A histidine sits on one helix of the HPt domain of CheA, a chemotaxis protein from Listeria innocua serovar 6a. Its ring can rest against greasy side chains or make hydrogen bonds, and the site around it is similarly mixed: a hydrophobic strip with polar and charged edges. This domain is our target, and the binder is an 86-residue miniprotein.

Target sequence: MTTNMLDLFIEEASEHLQALNDNLLQLEKDPTNGQLVSEIFRSAHTFKGMSATMGFQQVADLTHAMENVLDEVRNNRLAVTEHLVDIIFTCTSHLETMVSDI

Starting binder: MKMSKEEAEKKLKEKYPDFSVEKYAKGNPEELAYYLAQFLEDLVEEYREVEAEGDEEAIKEFEAEQDEIAYAIKVILEELQKKKKQ

Computed backbone of the complex, before any changes:
Amino acid sequence: MTTNMLDLFIEEASEHLQALNDNLLQLEKDPTNGQLVSEIFRSAHTFKGMSATMGFQQVADLTHAMENVLDEVRNNRLAVTEHLVDIIFTCTSHLETMVSDI
Amino acid sequence: MKMSKEEAEKKLKEKYPDFSVEKYAKGNPEELAYYLAQFLEDLVEEYREVEAEGDEEAIKEFEAEQDEIAYAIKVILEELQKKKKQ
Repeated sequence: MTTNMLDLFIEEASEHLQALNDNLLQLEKDPTNGQLVSEIFRSAHTFKGMSATMGFQQVADLTHAMENVLDEVRNNRLAVTEHLVDIIFTCTSHLETMVSDI
Repeated sequence: MKMSKEEAEKKLKEKYPDFSVEKYAKGNPEELAYYLAQFLEDLVEEYREVEAEGDEEAIKEFEAEQDEIAYAIKVILEELQKKKKQ
């Protein structure tokens, strides 16, 4: 019986959120870098799956919406603008707050 | 163009009439996540509708409007985070 599932989630979630922040900072400096967008998408996708598995529905729902936006960017259906990057940063910061409140 | 928190609240209420900065300044972070998710979902859906028309000018106008709403959200979240962190 696992007694540390929540602690494992928080540790791995924090790593993915940190990766999101680091890659978003790089994307802000290089907004046409499709590899950064793909990496951000994958981090968001993993974090969504982890959050849904743990039953943190509001966290998973926000991350799912982020993933959908990132997918549109990755497939060149939505342009990367300064404000788009800023709102994804803001969403990531709010996710950090929600995770820390667990 | 800079936007005050009062202007940001007004902009957000145009899209989300029940939104209130004062109500959510004391509020649950889950409520704020809900509005963020709604904005992102609306962005994707509305972009598809504008893109289907194929009018480059309409797409640019849509993107500018969404940038204003995104900026308004950023202004509100920064104000709320300042109160929480210090």

Nobody has made or tested these binders, so every structure and outcome here is computed rather than measured.

That histidine is the target's H94. The binder's third helix runs past it, laying L36 against target L62, C91 and H94, and L40 against target A65, M66, V69 and C91. The binder's fourth helix follows the target from H83 to D101. Each trial makes one or two swaps in the baseline, the best design so far, and swaps carry forward only when they improve on it.

## Trial 1: E41M

Q: The claim is that E41M makes a better binder than the baseline. Agree or disagree?

A: Disagree; it is predicted to bind worse. Glutamate and methionine both only graze target A65. Elsewhere, binder Y24 gains a hydrogen bond to target H94, while binder L36 and I73 lose touch with target C91 and I87, respectively. A greasy side chain probably has little to bury here. E41 stays.

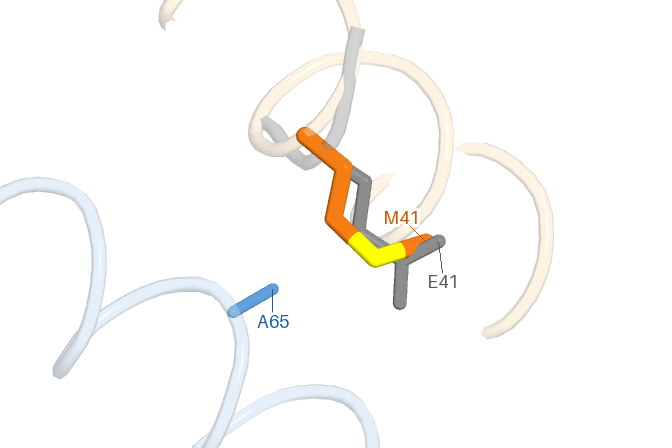
E41M beside target A65, with the old side chain in gray, the new one in orange and the target in blue. Each close-up shows one of several predicted models, with close polar atoms joined by dashes; some don't hold up in repeat predictions, and the text doesn't count them.

## Trial 2: E30D

Q: How does E30D rate as a change to binding?

A: Slightly beneficial, by prediction. Aspartate keeps the negative charge on a shorter side chain and rests against target Q58 just as glutamate does, so the contacts don't explain the gain. D30 joins the baseline.

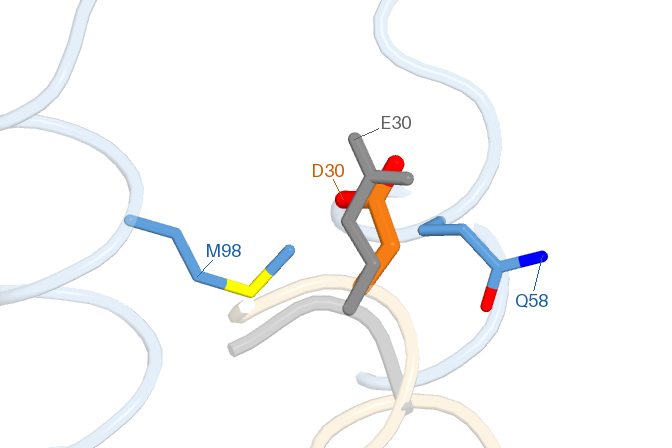
E30D with target Q58 and M98.

## Trial 3: L36E and D67H

Q: Are L36E and D67H likely to make the binder stickier?

A: Yes, it is predicted to be far stickier. Binder E36 keeps leucine's contacts with target L62, C91 and H94 and adds a hydrogen bond to H94, while the backbone of binder P29 gives up its own bond to that histidine. Glutamate plausibly suits this spot because its carbon stem can pack while its tip accepts a hydrogen bond.

Binder H67 touches and hydrogen-bonds to target H83, as the aspartate does. This trial alone can't divide the credit, and both swaps carry forward.

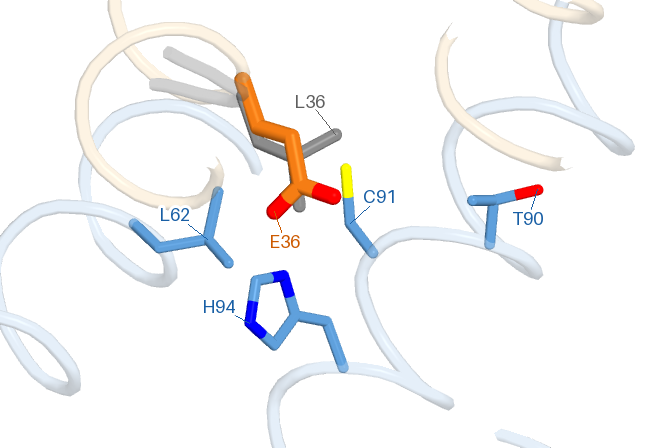
L36E among target L62, T90, C91 and H94.

## Trial 4: Q81L and K84Y

Q: Suppose someone says Q81L with K84Y beats the baseline. Do you agree?

A: No; the computed binding is worse. Binder Q81 hydrogen-bonds to target S93 and T97, whereas leucine only leans on T97. Binder Y84 hydrogen-bonds to target D101, but lysine's salt bridge there and its contact with target T97 are gone. This polar end of the site seems to prefer the original partners, though either swap could be responsible. Neither is kept.

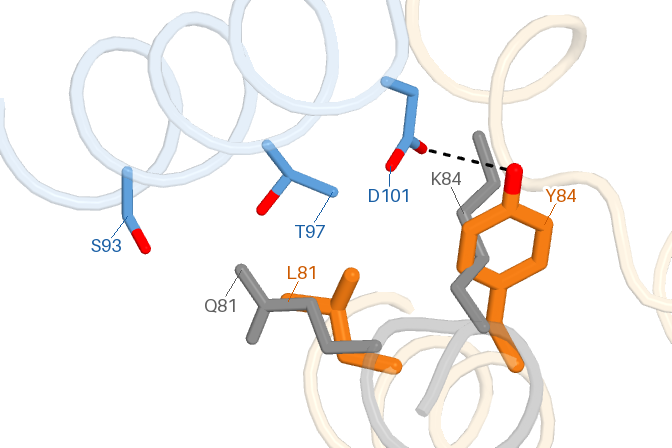
Q81L and K84Y opposite target S93, T97 and D101.

## Trial 5: A37K and L77M

Q: How would you rate A37K together with L77M?

A: Harmful, the prediction says. Binder K37 keeps alanine's contact with target L62 and reaches D61 without forming a salt bridge. Binder M77 retains target T90 and H94 but loses S93. Farther off, the salt bridge from binder K84 to target D101 disappears, which may contribute. The baseline stands.

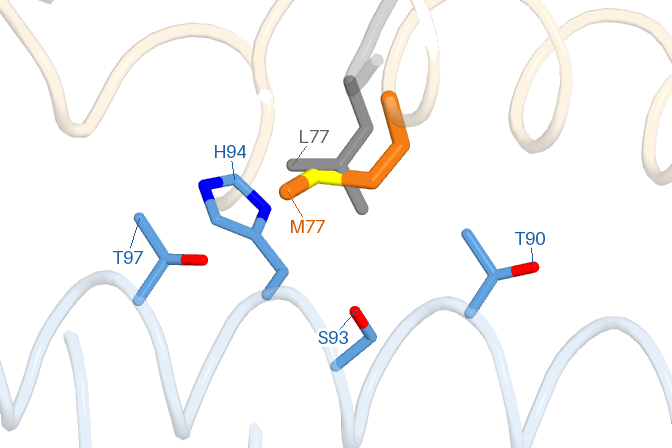
L77M with target T90, S93, H94 and T97.

## Trial 6: V44L and Q66F

Q: Should V44L and Q66F give a tighter grip?

A: No, the modelled grip is about the same. Binder L44 adds target N68 to valine's contacts with V69 and E72. Binder F66 settles against target H83, L84 and I87, where glutamine has no lasting partner. Meanwhile, binder H67 loses its hydrogen bond to target H83. Covering more surface brings no evident net benefit, and both swaps are dropped.

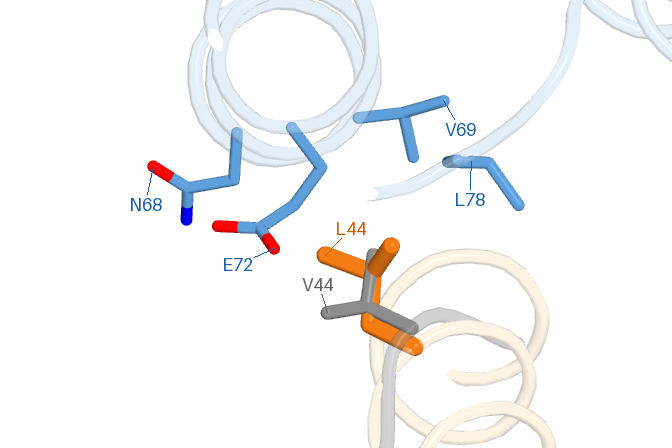
V44L near target N68, V69, E72 and L78.

## Trial 7: P29N and Y47N

Q: Agree or disagree: the variant with P29N and Y47N is a better binder?

A: Agree, it is predicted to bind slightly better. Binder P29 has no stable target contact in the baseline, while asparagine hydrogen-bonds to target D101. At the other end of the helix, binder N47 keeps tyrosine's contact with target L78 and adds a hydrogen bond to the backbone of target R77. Small amides appear to suit these edges, although the gain could come from either one. Both enter the baseline.

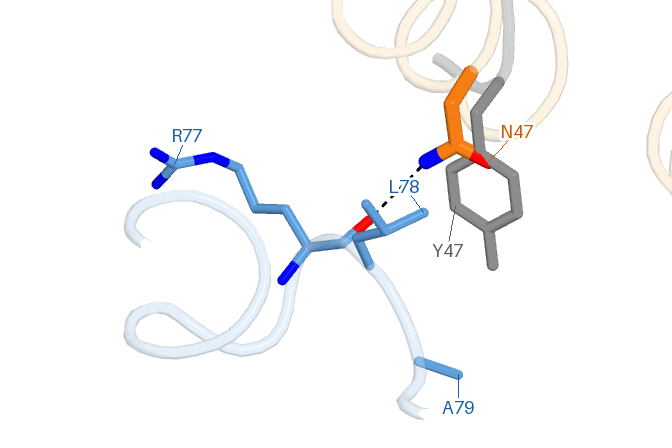
Y47N beside target R77, L78 and A79.

## Trial 8: L77M

Q: What is the rating for L77M on its own?

A: Most likely neutral, going by the prediction. Methionine again keeps target T90 and H94 and lets go of S93. Small shifts elsewhere run both ways: binder N29 gains a hydrogen bond to target H94, and binder H67 loses one to target H83. Either hydrophobic side chain seems adequate in this setting, so L77 remains.

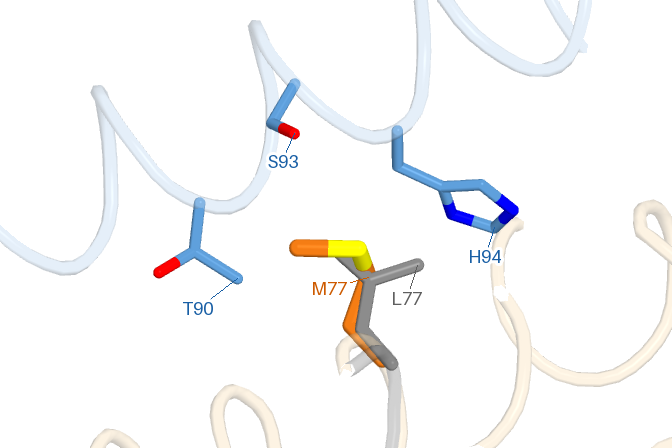
L77M against target T90, S93 and H94.

## Trial 9: A37K and H67S

Q: Is the binder likely to be stickier with A37K and H67S?

A: No, predicted binding is essentially unchanged. Binder K37 trades alanine's contact with target L62 for D61 and A65. Binder S67 still touches target H83, but without a hydrogen bond. That bond may be dispensable, unless the lysine is making up for it. Neither swap is retained.

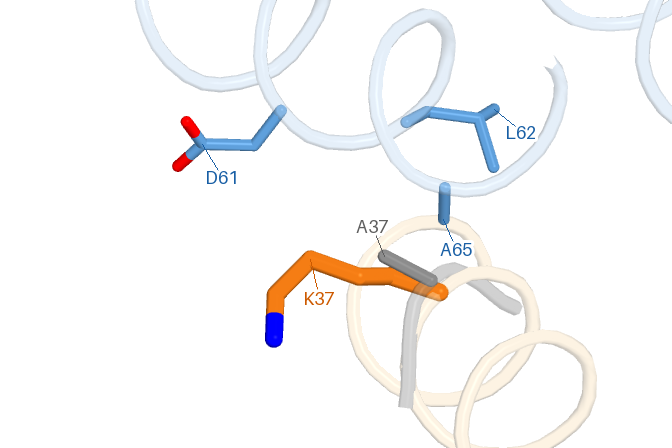
A37K with target D61, L62 and A65.

## Trial 10: Y34E

Q: The claim here is that Y34E improves on the baseline. Does it hold?

A: It doesn't; the two are computed to bind about equally. Tyrosine only brushes target Q58, and glutamate hydrogen-bonds to it. However, the backbone of binder D30 loses its bond to that same glutamine, so one interaction may simply replace another. Y34 stays.

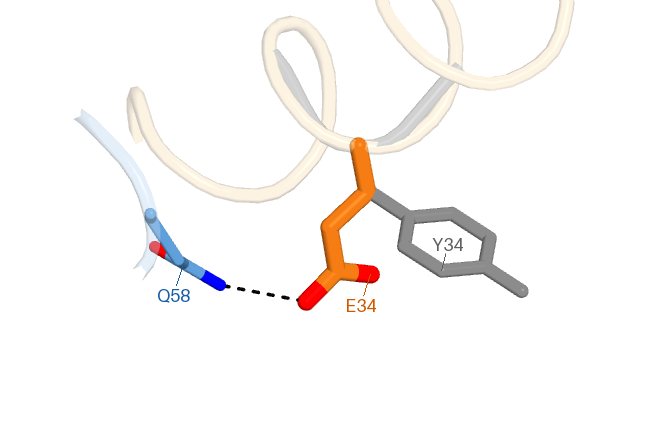
Y34E next to target Q58.

## Trial 11: V44L and H67S

Q: How do V44L and H67S rate as a pair?

A: Neutral, as modelled. Binder L44 again extends to target N68, while binder S67 hardly reaches target H83. Binder N28 and N29 pick up contacts with target F56 and Q58, respectively, but binder N47 loses its bond to target R77 and binder R48 its salt bridge to target E72. Gains and losses may cancel, and the baseline is unchanged.

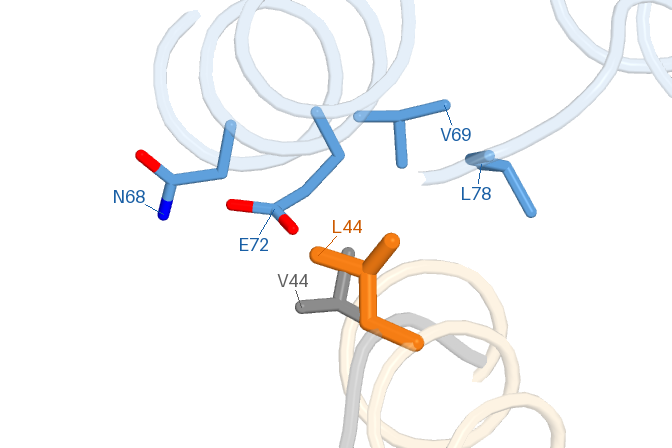
V44L among target N68, V69, E72 and L78.

## Trial 12: H67D and L77M

Q: Are H67D and L77M likely to strengthen the binder's hold?

A: No, the hold is expected to weaken. Binder D67 keeps the hydrogen bond to target H83, and this time binder M77 keeps target T90, S93 and H94, so the contacts offer no clear cause. Since L77M alone looks neutral, suspicion falls on the aspartate. Both swaps are discarded.

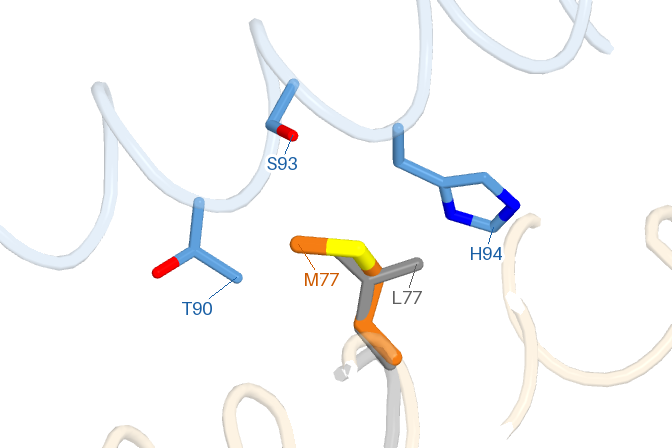
L77M alongside target T90, S93 and H94.

## Trial 13: E36L

Q: Restoring leucine with E36L gives a better binder. Agree or disagree?

A: Disagree; predicted binding gets worse. In this baseline, binder E36 lies against target H94 and hydrogen-bonds to it. Leucine touches target L62 and C91 as well as H94, but its side chain cannot make that bond. This single swap shows that glutamate contributes to the prediction, and suggests that pairing with the histidine is worth more than extra greasy contact. E36 stays.

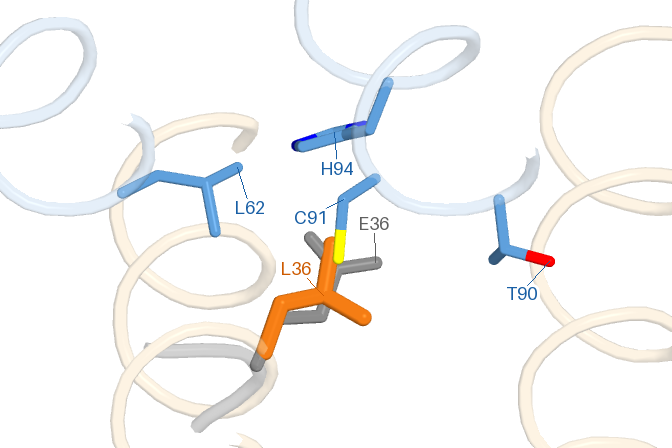
E36L with target L62, T90, C91 and H94.

## Trial 14: L40M

Q: What rating does L40M get?

A: Harmful, most likely, on the computed result. Both side chains sit among target A65, M66, V69 and C91. Elsewhere, binder R48 loses its salt bridge with target E72, though it also escapes the like charge of target R77. Longer, more flexible methionine may fit this hydrophobic patch less neatly than branched leucine. The baseline keeps L40.

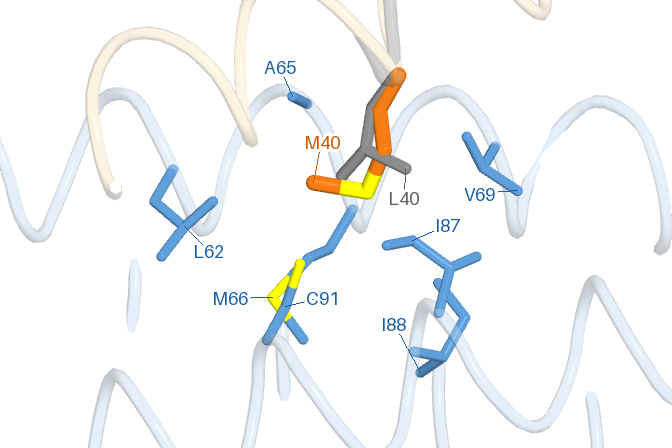
L40M surrounded by target L62, A65, M66, V69, I87, I88 and C91.

## Trial 15: L32M and R48Y

Q: Would L32M with R48Y make the binder stickier?

A: No, it is predicted to be less sticky. Binder M32 touches target H94 just as leucine does. Binder Y48 finds no lasting partner, so arginine's salt bridge to target E72 is lost. That is a plausible cause, but the swaps aren't separated, and binder Q81 also loses its hydrogen bond to target S93. Neither swap carries forward.

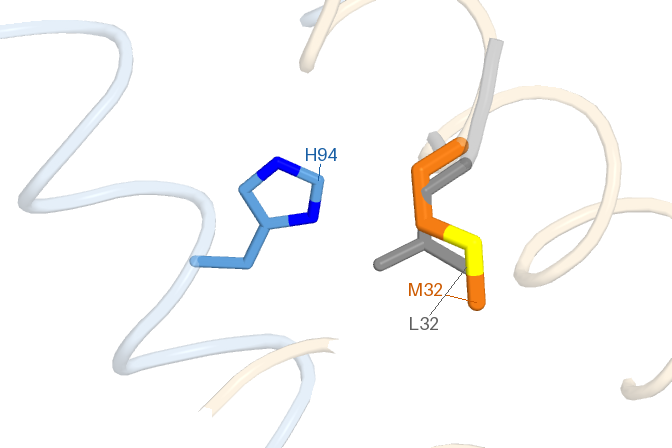
L32M beside target H94.

## Trial 16: H67D

Q: Would you agree that H67D alone makes a better binder?

A: No; it binds worse in the prediction. Histidine and aspartate both touch and hydrogen-bond to target H83, so those contacts don't account for the difference. Charge might: the target's acidic E82 and D86 lie close to H83 in sequence and could disfavor another acid. That inference also fits uncharged serine being tolerated in the paired swaps. H67 stays.

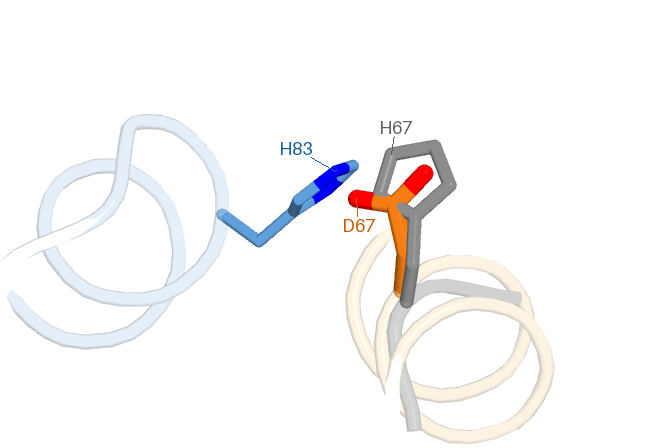
H67D opposite target H83.

## What this target wants

The best design overall comes from trial 7. It carries P29N, E30D, L36E, Y47N and D67H, has a confidently modelled interface, and is predicted to bind far better than the start.

Final binder: MKMSKEEAEKKLKEKYPDFSVEKYAKGNNDELAYYEAQFLEDLVEENREVEAEGDEEAIKEFEAEQHEIAYAIKVILEELQKKKKQ

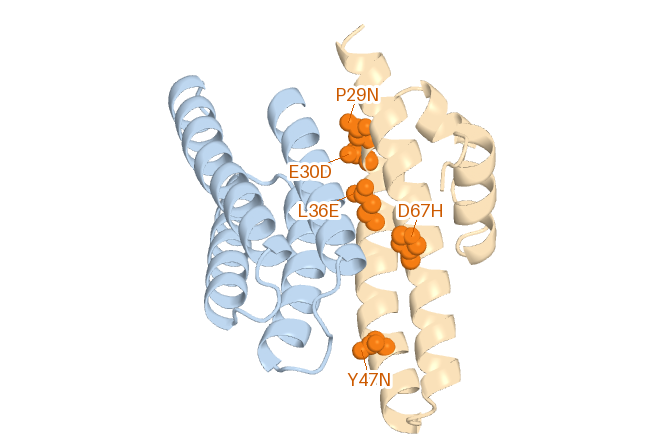
The whole final complex, with the target in pale blue, the binder in pale orange and the side chains that differ from the start as orange spheres.

The predictions favor a hydrophobic center with a polar partner for target H94. The best-supported choices in the binder are glutamate at 36, hydrogen-bonded to that histidine, and histidine at 67, against target H83. Reverting either one weakens predicted binding. Leucine is preferred over methionine at binder position 40, among target A65, M66, V69 and C91. Binder L32, A33, A37, F39, V44, A70 and L77 complete the nonpolar face, with methionine tolerated at 77.

Around the rim, the predictions favor polar and charged side chains. Aspartate has a slight edge over glutamate at binder position 30. Evidence from paired swaps supports asparagines at 29 and 47, reaching target D101 and the R77 backbone. It also supports keeping binder R48 for target E72, binder Q81 for target S93 and T97, and binder K84 for target D101.

The things to avoid in the binder are leucine at 36, aspartate at 67, methionine at 40 or 41, and probably trading the rim's salt bridges for aromatic rings. Larger side chains that simply touch more of this target bring no predicted gain in these trials.